# Reading a nanobody interface on an ArsR family regulator, one variant at a time

## The target and its site

The target is an ArsR family transcriptional regulator from the TACK group of archaea, and the sequence below may be only one domain of it. ArsR proteins are generally DNA-binding regulators, many of which respond to metal ions. The binder is a nanobody of 121 residues. Both chains are numbered sequentially, not by an antibody scheme.

Target sequence: MVSPVDEFIQRLGKLTDRWGWGESIGNIWGILLLSSEAITQDDLAEASSYSVALVSSSLSRLEDLGLVASVGRRGKKRLYRAVLSFIDALENFLTRFVDTELTPTVNLLSRRIYEIKEEKQRLNAGRILEEYKKAIAFLTYSVSFMKKHKDLRLDELQQVLQRVGV

Starting nanobody: QVQLQESGGGLEQPGGSLRLSCATSGVTSSISAVGWYRQAPGKQRELVATFASNGNIRYADFVEGRFTISRDNAKNTVYLQMNGLRPEDTAVYYCHAVNLFTESGPPERYWGQGTQVTVSS

Predicted starting complex, target first:
């Protein structure tokens, strides 16, 4: 029987594996989310049975994503913690996704759509372009909304949502 | 409190086999990894094999496929099957556990008392 702790970590590992980042990133992120204290990469390697090299590269990627931060030192060794505000992490992730993935794709396709010679392909590309622009608009609004209201308690947020018809 | 009890050490001939056991008791759902270290006289304690609670396994390079770590979750026991024993495997073998998920304070580490493995030349 898999413990609830192991099941949570395993689900995150499978998620990041499906995203193409590899299972280790999600496993290390999950360990840090459940840790009560900030811990070193040696602590992580020992607890995960991953090599220090794999832990180090996974932490670098998690820091780039805004999901983990270095928060001090124990001696010469850095201490790491998961970002405890899930809303902060989600805001950072969505902002980066829009800025680094969606917007450049829309800009490229917008500039080059008329170079597609096949009429059916060009029409489909136009529909896809419009869908991506709508996605950017929705995600941009969602990020702005989270940024404005992320410090509210859940009951206060629910009141805001009721006022706008959600 | 987490407690580790080792068994299975002894004297063997080169090429022989031994199976070490480490029974864990206490709060086992909080244990992040269990494994084996060894220490020969005059040398530093070194990792042999480790088994993380999520199923991940890592071996030291010197194991060269000769040892297999396994876990019986129903018995809360971790095993080290040692085949192809060599005189240089002679050491005290320690069970080791790491708990990262303490309620407060730093990660906790636990050690067994050790079991002697001797491989005659």

Nobody has made or tested any of these nanobodies: the structures and the effects on binding are all computed.

The site combines several kinds of surface. The target's V5, I9, I31 and L34 offer a greasy, helical patch, with D6, Q10 and N27 close by. D43 and E46 supply negative charge beside the small A47. S48, S49, Y50 and S51 form a mostly polar stretch, while S35, S36, E37 and I39 lie in another loop and R74 in a strand.

In the starting model, the binder's CDR1 residues S32 and A33 rested on A47. CDR2 covered the S48 to S51 stretch through T50, A52, N56 and R58, and S53 hydrogen-bonded to D6. CDR3 did the rest: V98 lay on E46, L100 on I39 and A47, F101 in the greasy patch, and R109 formed salt bridges with D43 and E46.

Each variant below is compared with the parent sequence, meaning the best design up to that point.

## CDR1, CDR2 and the tip of CDR3

The first variant carried A to T at position 33 (CDR1) and F to V at position 51 (CDR2). Together they were predicted to impair binding. A33 had rested on the target's A47; T33 kept that contact and added hydrogen bonds to the backbone of E46 and A47. Residue 51 touched S49 only slightly before and after. Elsewhere, the binder's T50 lost its packing on S49 and P107 its packing on I39. Those losses may have outweighed the new hydrogen bonds, but the two replacements cannot be separated. The parent stayed as it was.

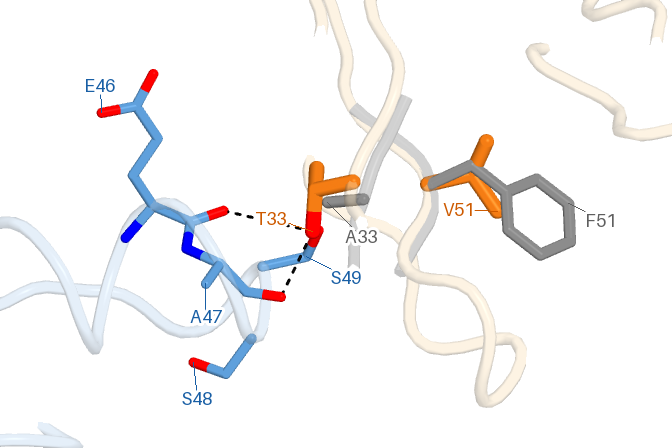
Close-up of A33T and F51V, with the old side chains gray, the new ones orange, and target residues E46, A47, S48 and S49 blue. Only one of the repeated predictions is pictured each time, with dashes for its possible hydrogen bonds; the text goes by what most predictions agree on, which may be fewer bonds.

Next came R to E at position 58 (CDR2) with F to A at position 101 (CDR3). The pair was predicted to destabilize the complex severely, and neither was kept. R58 had lain along the target's S49, Y50 and S51, and F101 against V5, I31, L34 and S35. The model of the variant was too uncertain to read new contacts from. One replacement reversed a charge and the other removed an aromatic ring, so either could have contributed; the pair does not say which mattered.

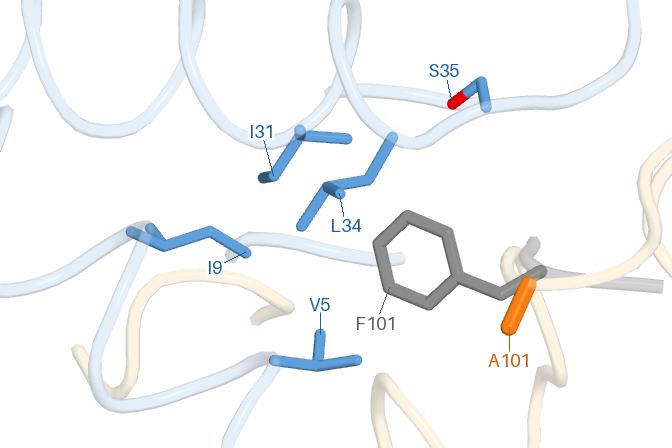
Close-up of F101A, laid onto the earlier design's pose, with target residues V5, I9, I31, L34 and S35.

The third variant had one replacement, P to E at position 106 in CDR3. Predicted binding was essentially unchanged, and the parent was retained. P106 had made only slight contact with the target's E37 and R74, whereas E106 formed a salt bridge with R74, as opposite charges readily do. The neighboring P107 lost its packing on I39, which may have offset the gain.

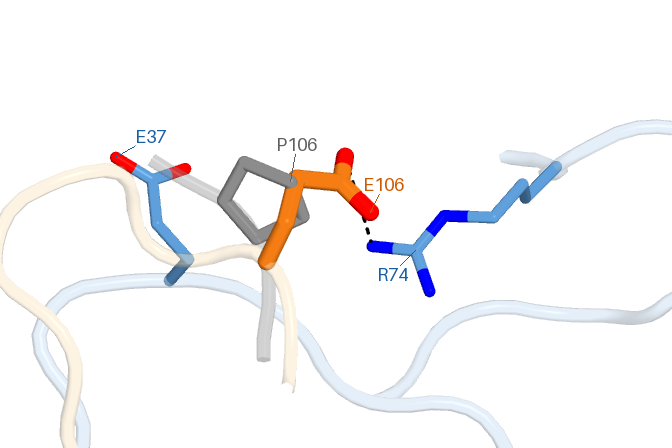
Close-up of P106E with target residues E37 and R74.

## Around A47 and D6

Here S to N at position 32 (CDR1) was combined with V to I at position 98 (CDR3). The combination was predicted to improve binding, and both replacements were carried into the parent sequence. N32 rested on the target's A47, just as S32 had. V98 had packed on E46 alone, while I98 reached both E46 and A47. The larger hydrophobic side chain probably helped, though N32 was never tested separately.

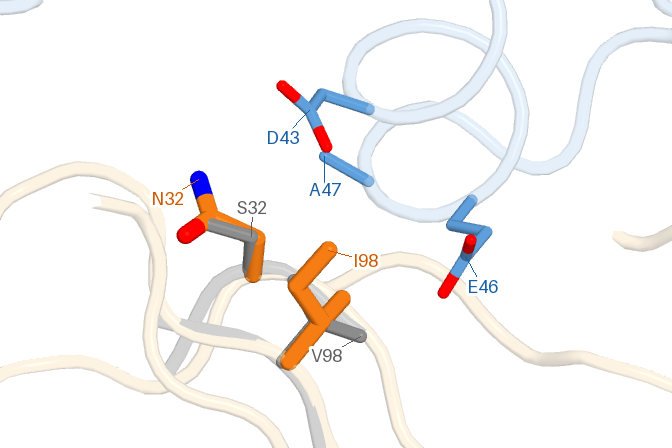
Close-up of V98I and S32N with target residues D43, E46 and A47.

The following variant paired S to R at position 53 (CDR2) with H to N at position 96 (CDR3). It was predicted to impair binding, so the parent did not change. S53 had hydrogen-bonded to the target's D6; R53 made a salt bridge with D6 and a hydrogen bond to S3. Residue 96 stayed in slight contact with E46 throughout. Some contacts were gained elsewhere, but R58 lost Y50 and F101 lost S35. Perhaps the larger, charged side chain cost more than its new bonds returned; the contacts alone do not settle it.

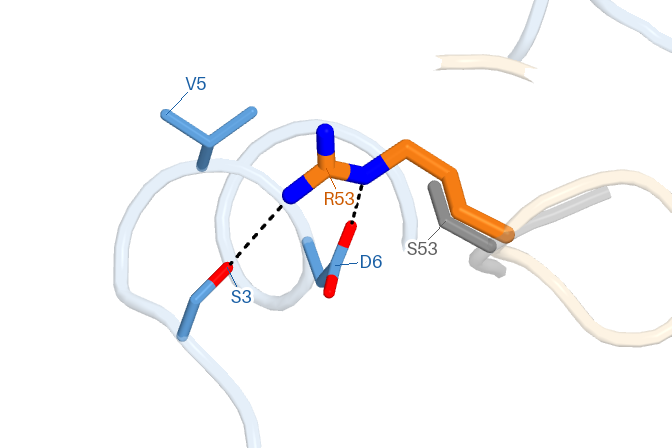
Close-up of S53R with target residues S3, V5 and D6.

## Position 51 and the greasy patch

F to P at position 51 in CDR2 was tried alone. This was predicted to destabilize the complex severely, and F51 remained. It had made only slight contact with the target's S49, and no dependable contacts could be read for P51. Lost contacts therefore do not explain the size of the effect. Position 51 may matter more to the binder's own loop than to the target, but that is a guess.

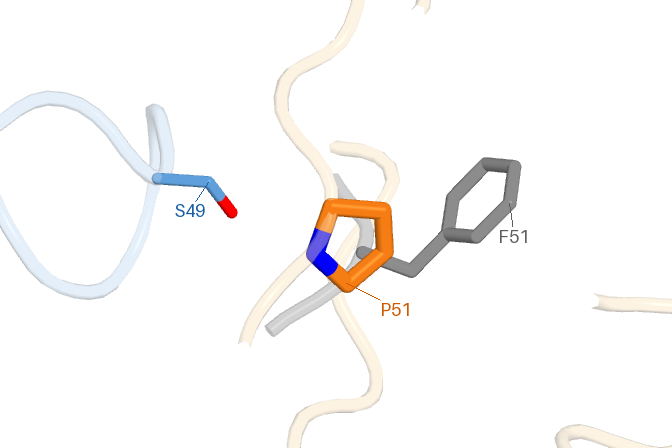
Close-up of F51P with target residue S49.

At position 101 in CDR3, F to W was also made alone. It was predicted to improve binding, and W101 joined the parent sequence. Both side chains packed on the same target residues: V5, I9, I31, L34 and S35. L100 regained contact with I39, while T102 lost a backbone hydrogen bond to S36. The likeliest reason for the gain is tryptophan's larger aromatic surface against a mostly hydrophobic patch.

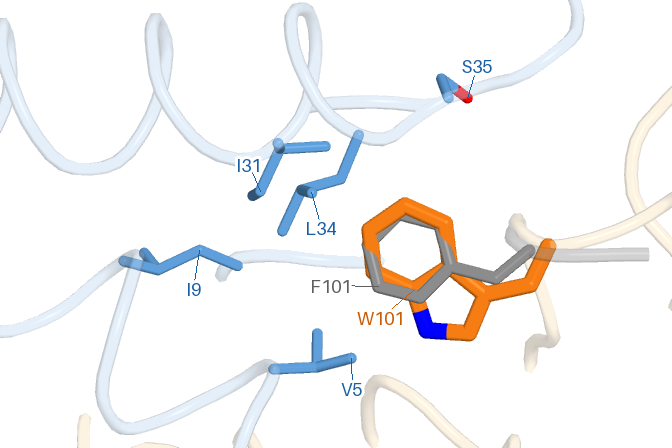
Close-up of F101W with target residues V5, I9, I31, L34 and S35.

## Along CDR3, with CDR2 alongside

P to A at position 107 in CDR3 made almost no difference to predicted binding, and P107 was kept. Proline and alanine both packed on the target's D43. Around them, N54 gained packing on Q10, P106 gained packing on R74, and T102 recovered its backbone hydrogen bond to S36. With the direct contact preserved, this position seems tolerant of a smaller side chain.

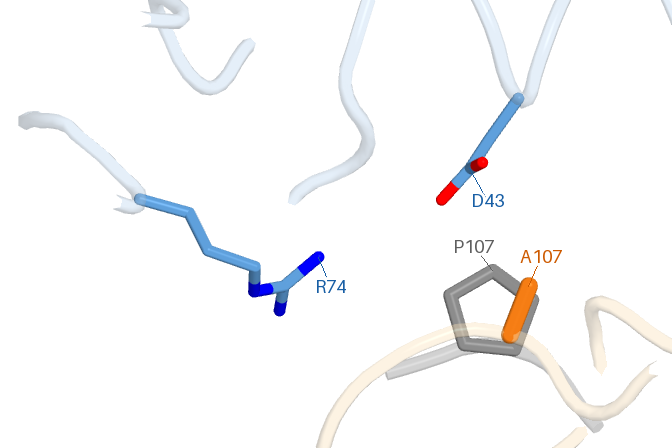
Close-up of P107A with target residues D43 and R74.

Another double variant joined F to Y at position 51 (CDR2) and L to F at position 100 (CDR3). Predicted binding was badly impaired, and both replacements were dropped. F51 had touched S49 slightly; L100 had packed on the target's I39, D43 and A47. Neither new side chain could be placed reliably. The larger ring at position 100 may have fitted poorly, but this variant alone could not assign the blame.

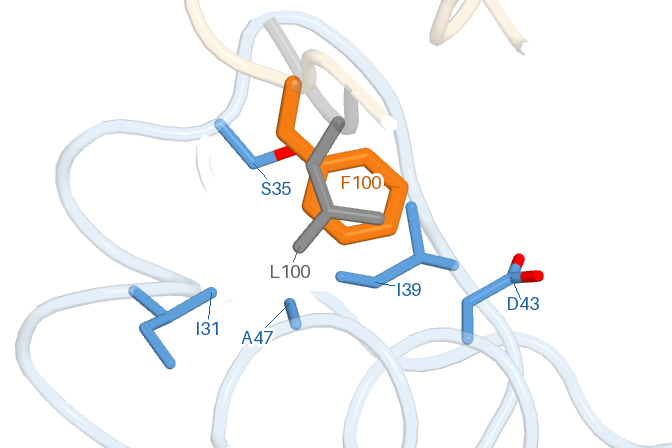
Close-up of L100F with target residues I31, S35, I39, D43 and A47.

Two conservative CDR3 replacements followed: I to V at position 98 and T to S at position 102. Together they were predicted to impair binding, and the parent kept I98 and T102. V98 still packed on the target's E46 and A47, and S102 still lay near S36. However, L100 lost its packing on I39 and D43, while P107 gained I39. Valine's smaller hydrophobic surface is a plausible reason, and it agrees with the earlier variant in which isoleucine arrived alongside N32.

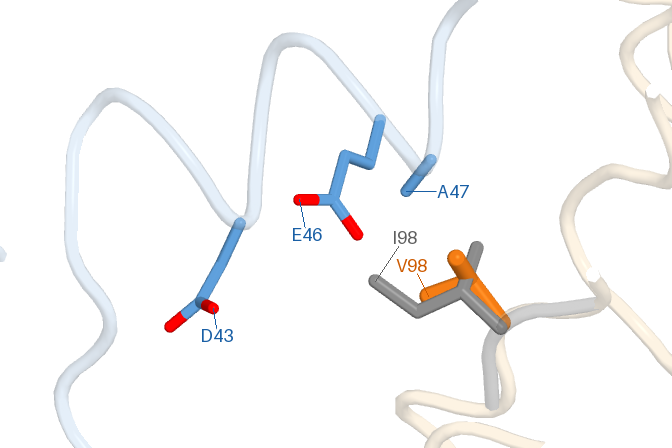
Close-up of I98V with target residues D43, E46 and A47.

The next variant put histidine at two places, S to H at position 53 (CDR2) and G to H at position 105 (CDR3). It was predicted to destabilize the complex severely and was not adopted. H53 kept the hydrogen bond to the target's D6. H105 replaced a glycine that had made slight contact with E37 and R74, and it gained hydrogen bonds to both. On contacts alone this looks like an improvement, so they do not explain the result.

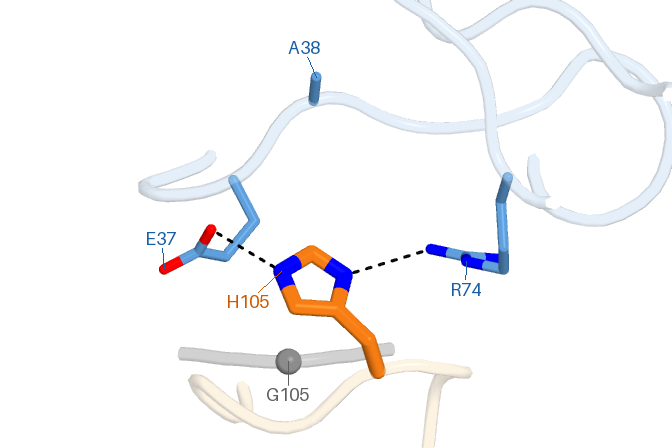
Close-up of G105H with target residues E37, A38 and R74.

I to R at position 98 in CDR3 was tested by itself. The complex was predicted to be strongly destabilized, and I98 stayed. It had packed on the target's E46 and A47, and the modelled pose of R98 was too uncertain to interpret. A positive charge near E46 might sound attractive, but a long, charged side chain probably suits the contact with A47 poorly.

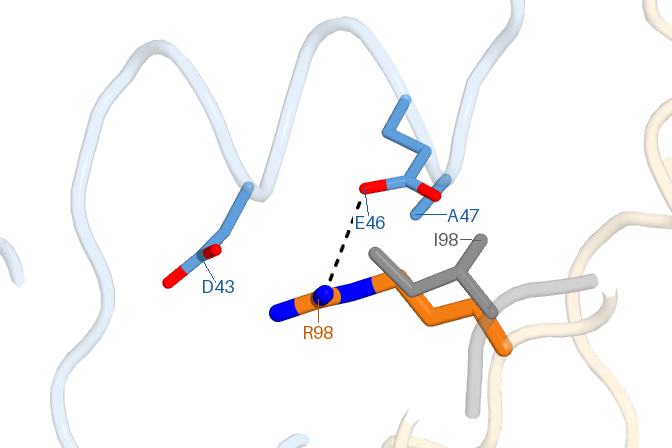
Close-up of I98R with target residues D43, E46 and A47.

Position 98 was changed again, I to Y, together with F to R at position 51 in CDR2. This pair, too, was predicted to impair binding greatly, and the parent was unchanged. Y98 packed on the target's D43, E46 and A47 and hydrogen-bonded to D43, while R51 still touched S49 only slightly. Meanwhile A33 lost A47, N56 lost its packing on S49, and L100 lost D43. The bulkier tyrosine may have disturbed its surroundings, but R51 could be responsible instead.

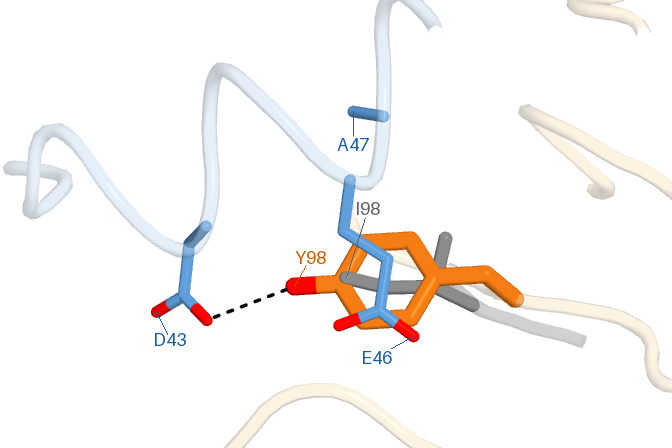
Close-up of I98Y with target residues D43, E46 and A47.

L to F at position 100 then appeared without any partner. It was predicted to destabilize the complex severely, and L100 was retained. This showed that the replacement was damaging by itself, although the effect of Y51 in the earlier pair remained unknown. L100 had packed on the target's I39, D43 and A47; F100 gave no dependable contacts. Size is the likeliest problem, since both side chains are hydrophobic.

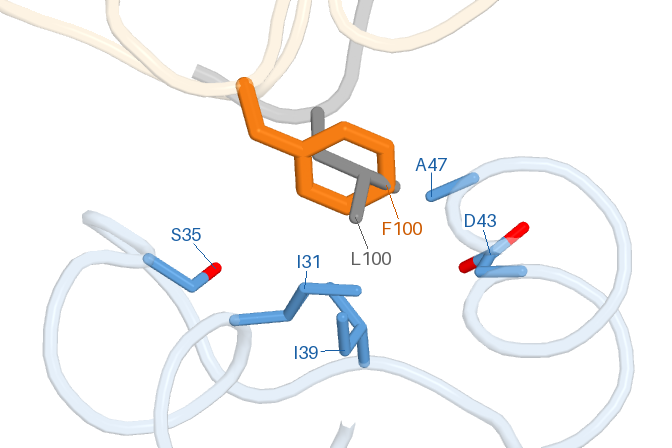
Close-up of L100F with target residues I31, S35, I39, D43 and A47.

## CDR2 and the acidic pair

R to N at position 58 in CDR2 left predicted binding about level, and the parent kept R58. The arginine had packed on the target's S49, Y50 and S51; the shorter N58 kept only S49, and T50 lost its packing there. The contacts given up apparently contributed little on balance.

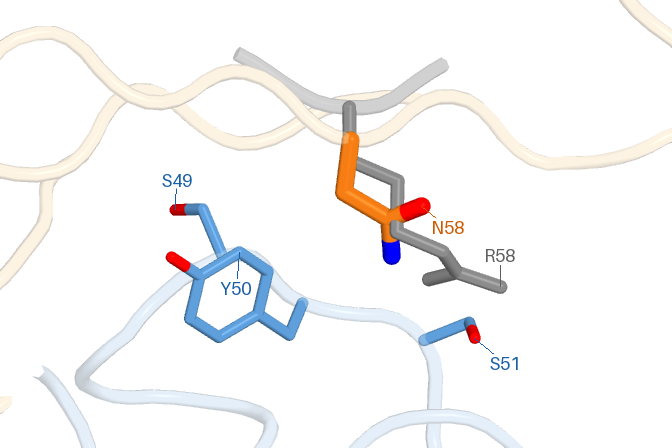
Close-up of R58N with target residues S49, Y50 and S51.

N to I at position 54 (CDR2) was combined with R to K at position 109 (CDR3). The two were predicted to improve binding, and both entered the parent sequence. N54 had only brushed the target's D6, Q10 and N27; I54 packed on D6, I9 and N27, and its backbone hydrogen-bonded to Q10. K109 preserved the salt bridges to D43 and E46, as its matching positive charge allows. The added hydrophobic contact is the more visible change, but the pair was never split.

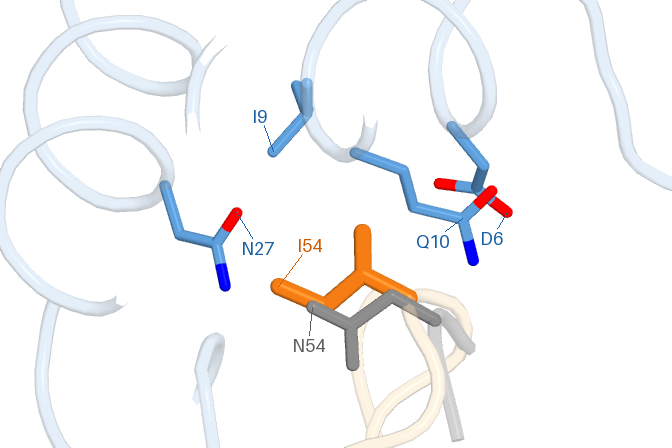
Close-up of N54I with target residues D6, I9, Q10 and N27.

That was the last variant, and its sequence was the best overall. It carried S32N, N54I, V98I, F101W and R109K, and was predicted to bind far better than the starting nanobody.

Best design: QVQLQESGGGLEQPGGSLRLSCATSGVTSSINAVGWYRQAPGKQRELVATFASIGNIRYADFVEGRFTISRDNAKNTVYLQMNGLRPEDTAVYYCHAINLWTESGPPEKYWGQGTQVTVSS

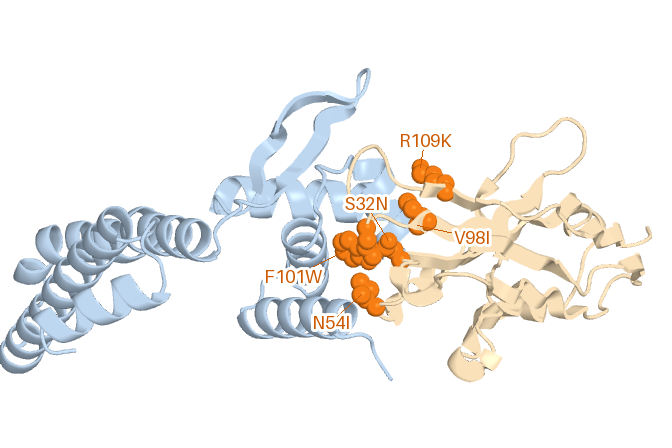
The whole final complex, with the target pale blue, the binder pale orange, and the side chains that differ from the start shown as orange spheres.

## What this target wants from a binder

The predictions favored a large aromatic side chain at position 101, over the target's V5, I9, I31 and L34. Tryptophan did better than phenylalanine; alanine appeared only in a poor double variant. Position 100 favored leucine, and phenylalanine there was clearly unfavorable.

Position 98 favored a medium-sized hydrophobic side chain against E46 and A47. Isoleucine was the best supported, arginine alone was strongly disfavored, and tyrosine fared badly in company with R51. At position 54, isoleucine looked useful near D6, I9 and N27, with the caveat that it arrived with K109. At 109 itself, a positive charge facing D43 and E46 was present in every design, and lysine kept both salt bridges.

S53 was best left small and polar beside D6, though its arginine and histidine replacements were only tried in pairs. F51 was also best left alone: proline was harmful by itself, for reasons the contacts did not show. Positions 58, 106 and 107 tolerated the single replacements N, E and A, so they offered little leverage.

The broader lesson is that new hydrogen bonds and salt bridges did not reliably bring better predicted binding here. Well-sized hydrophobic contacts at the center, with the positive charge at 109 kept, were the safer bet.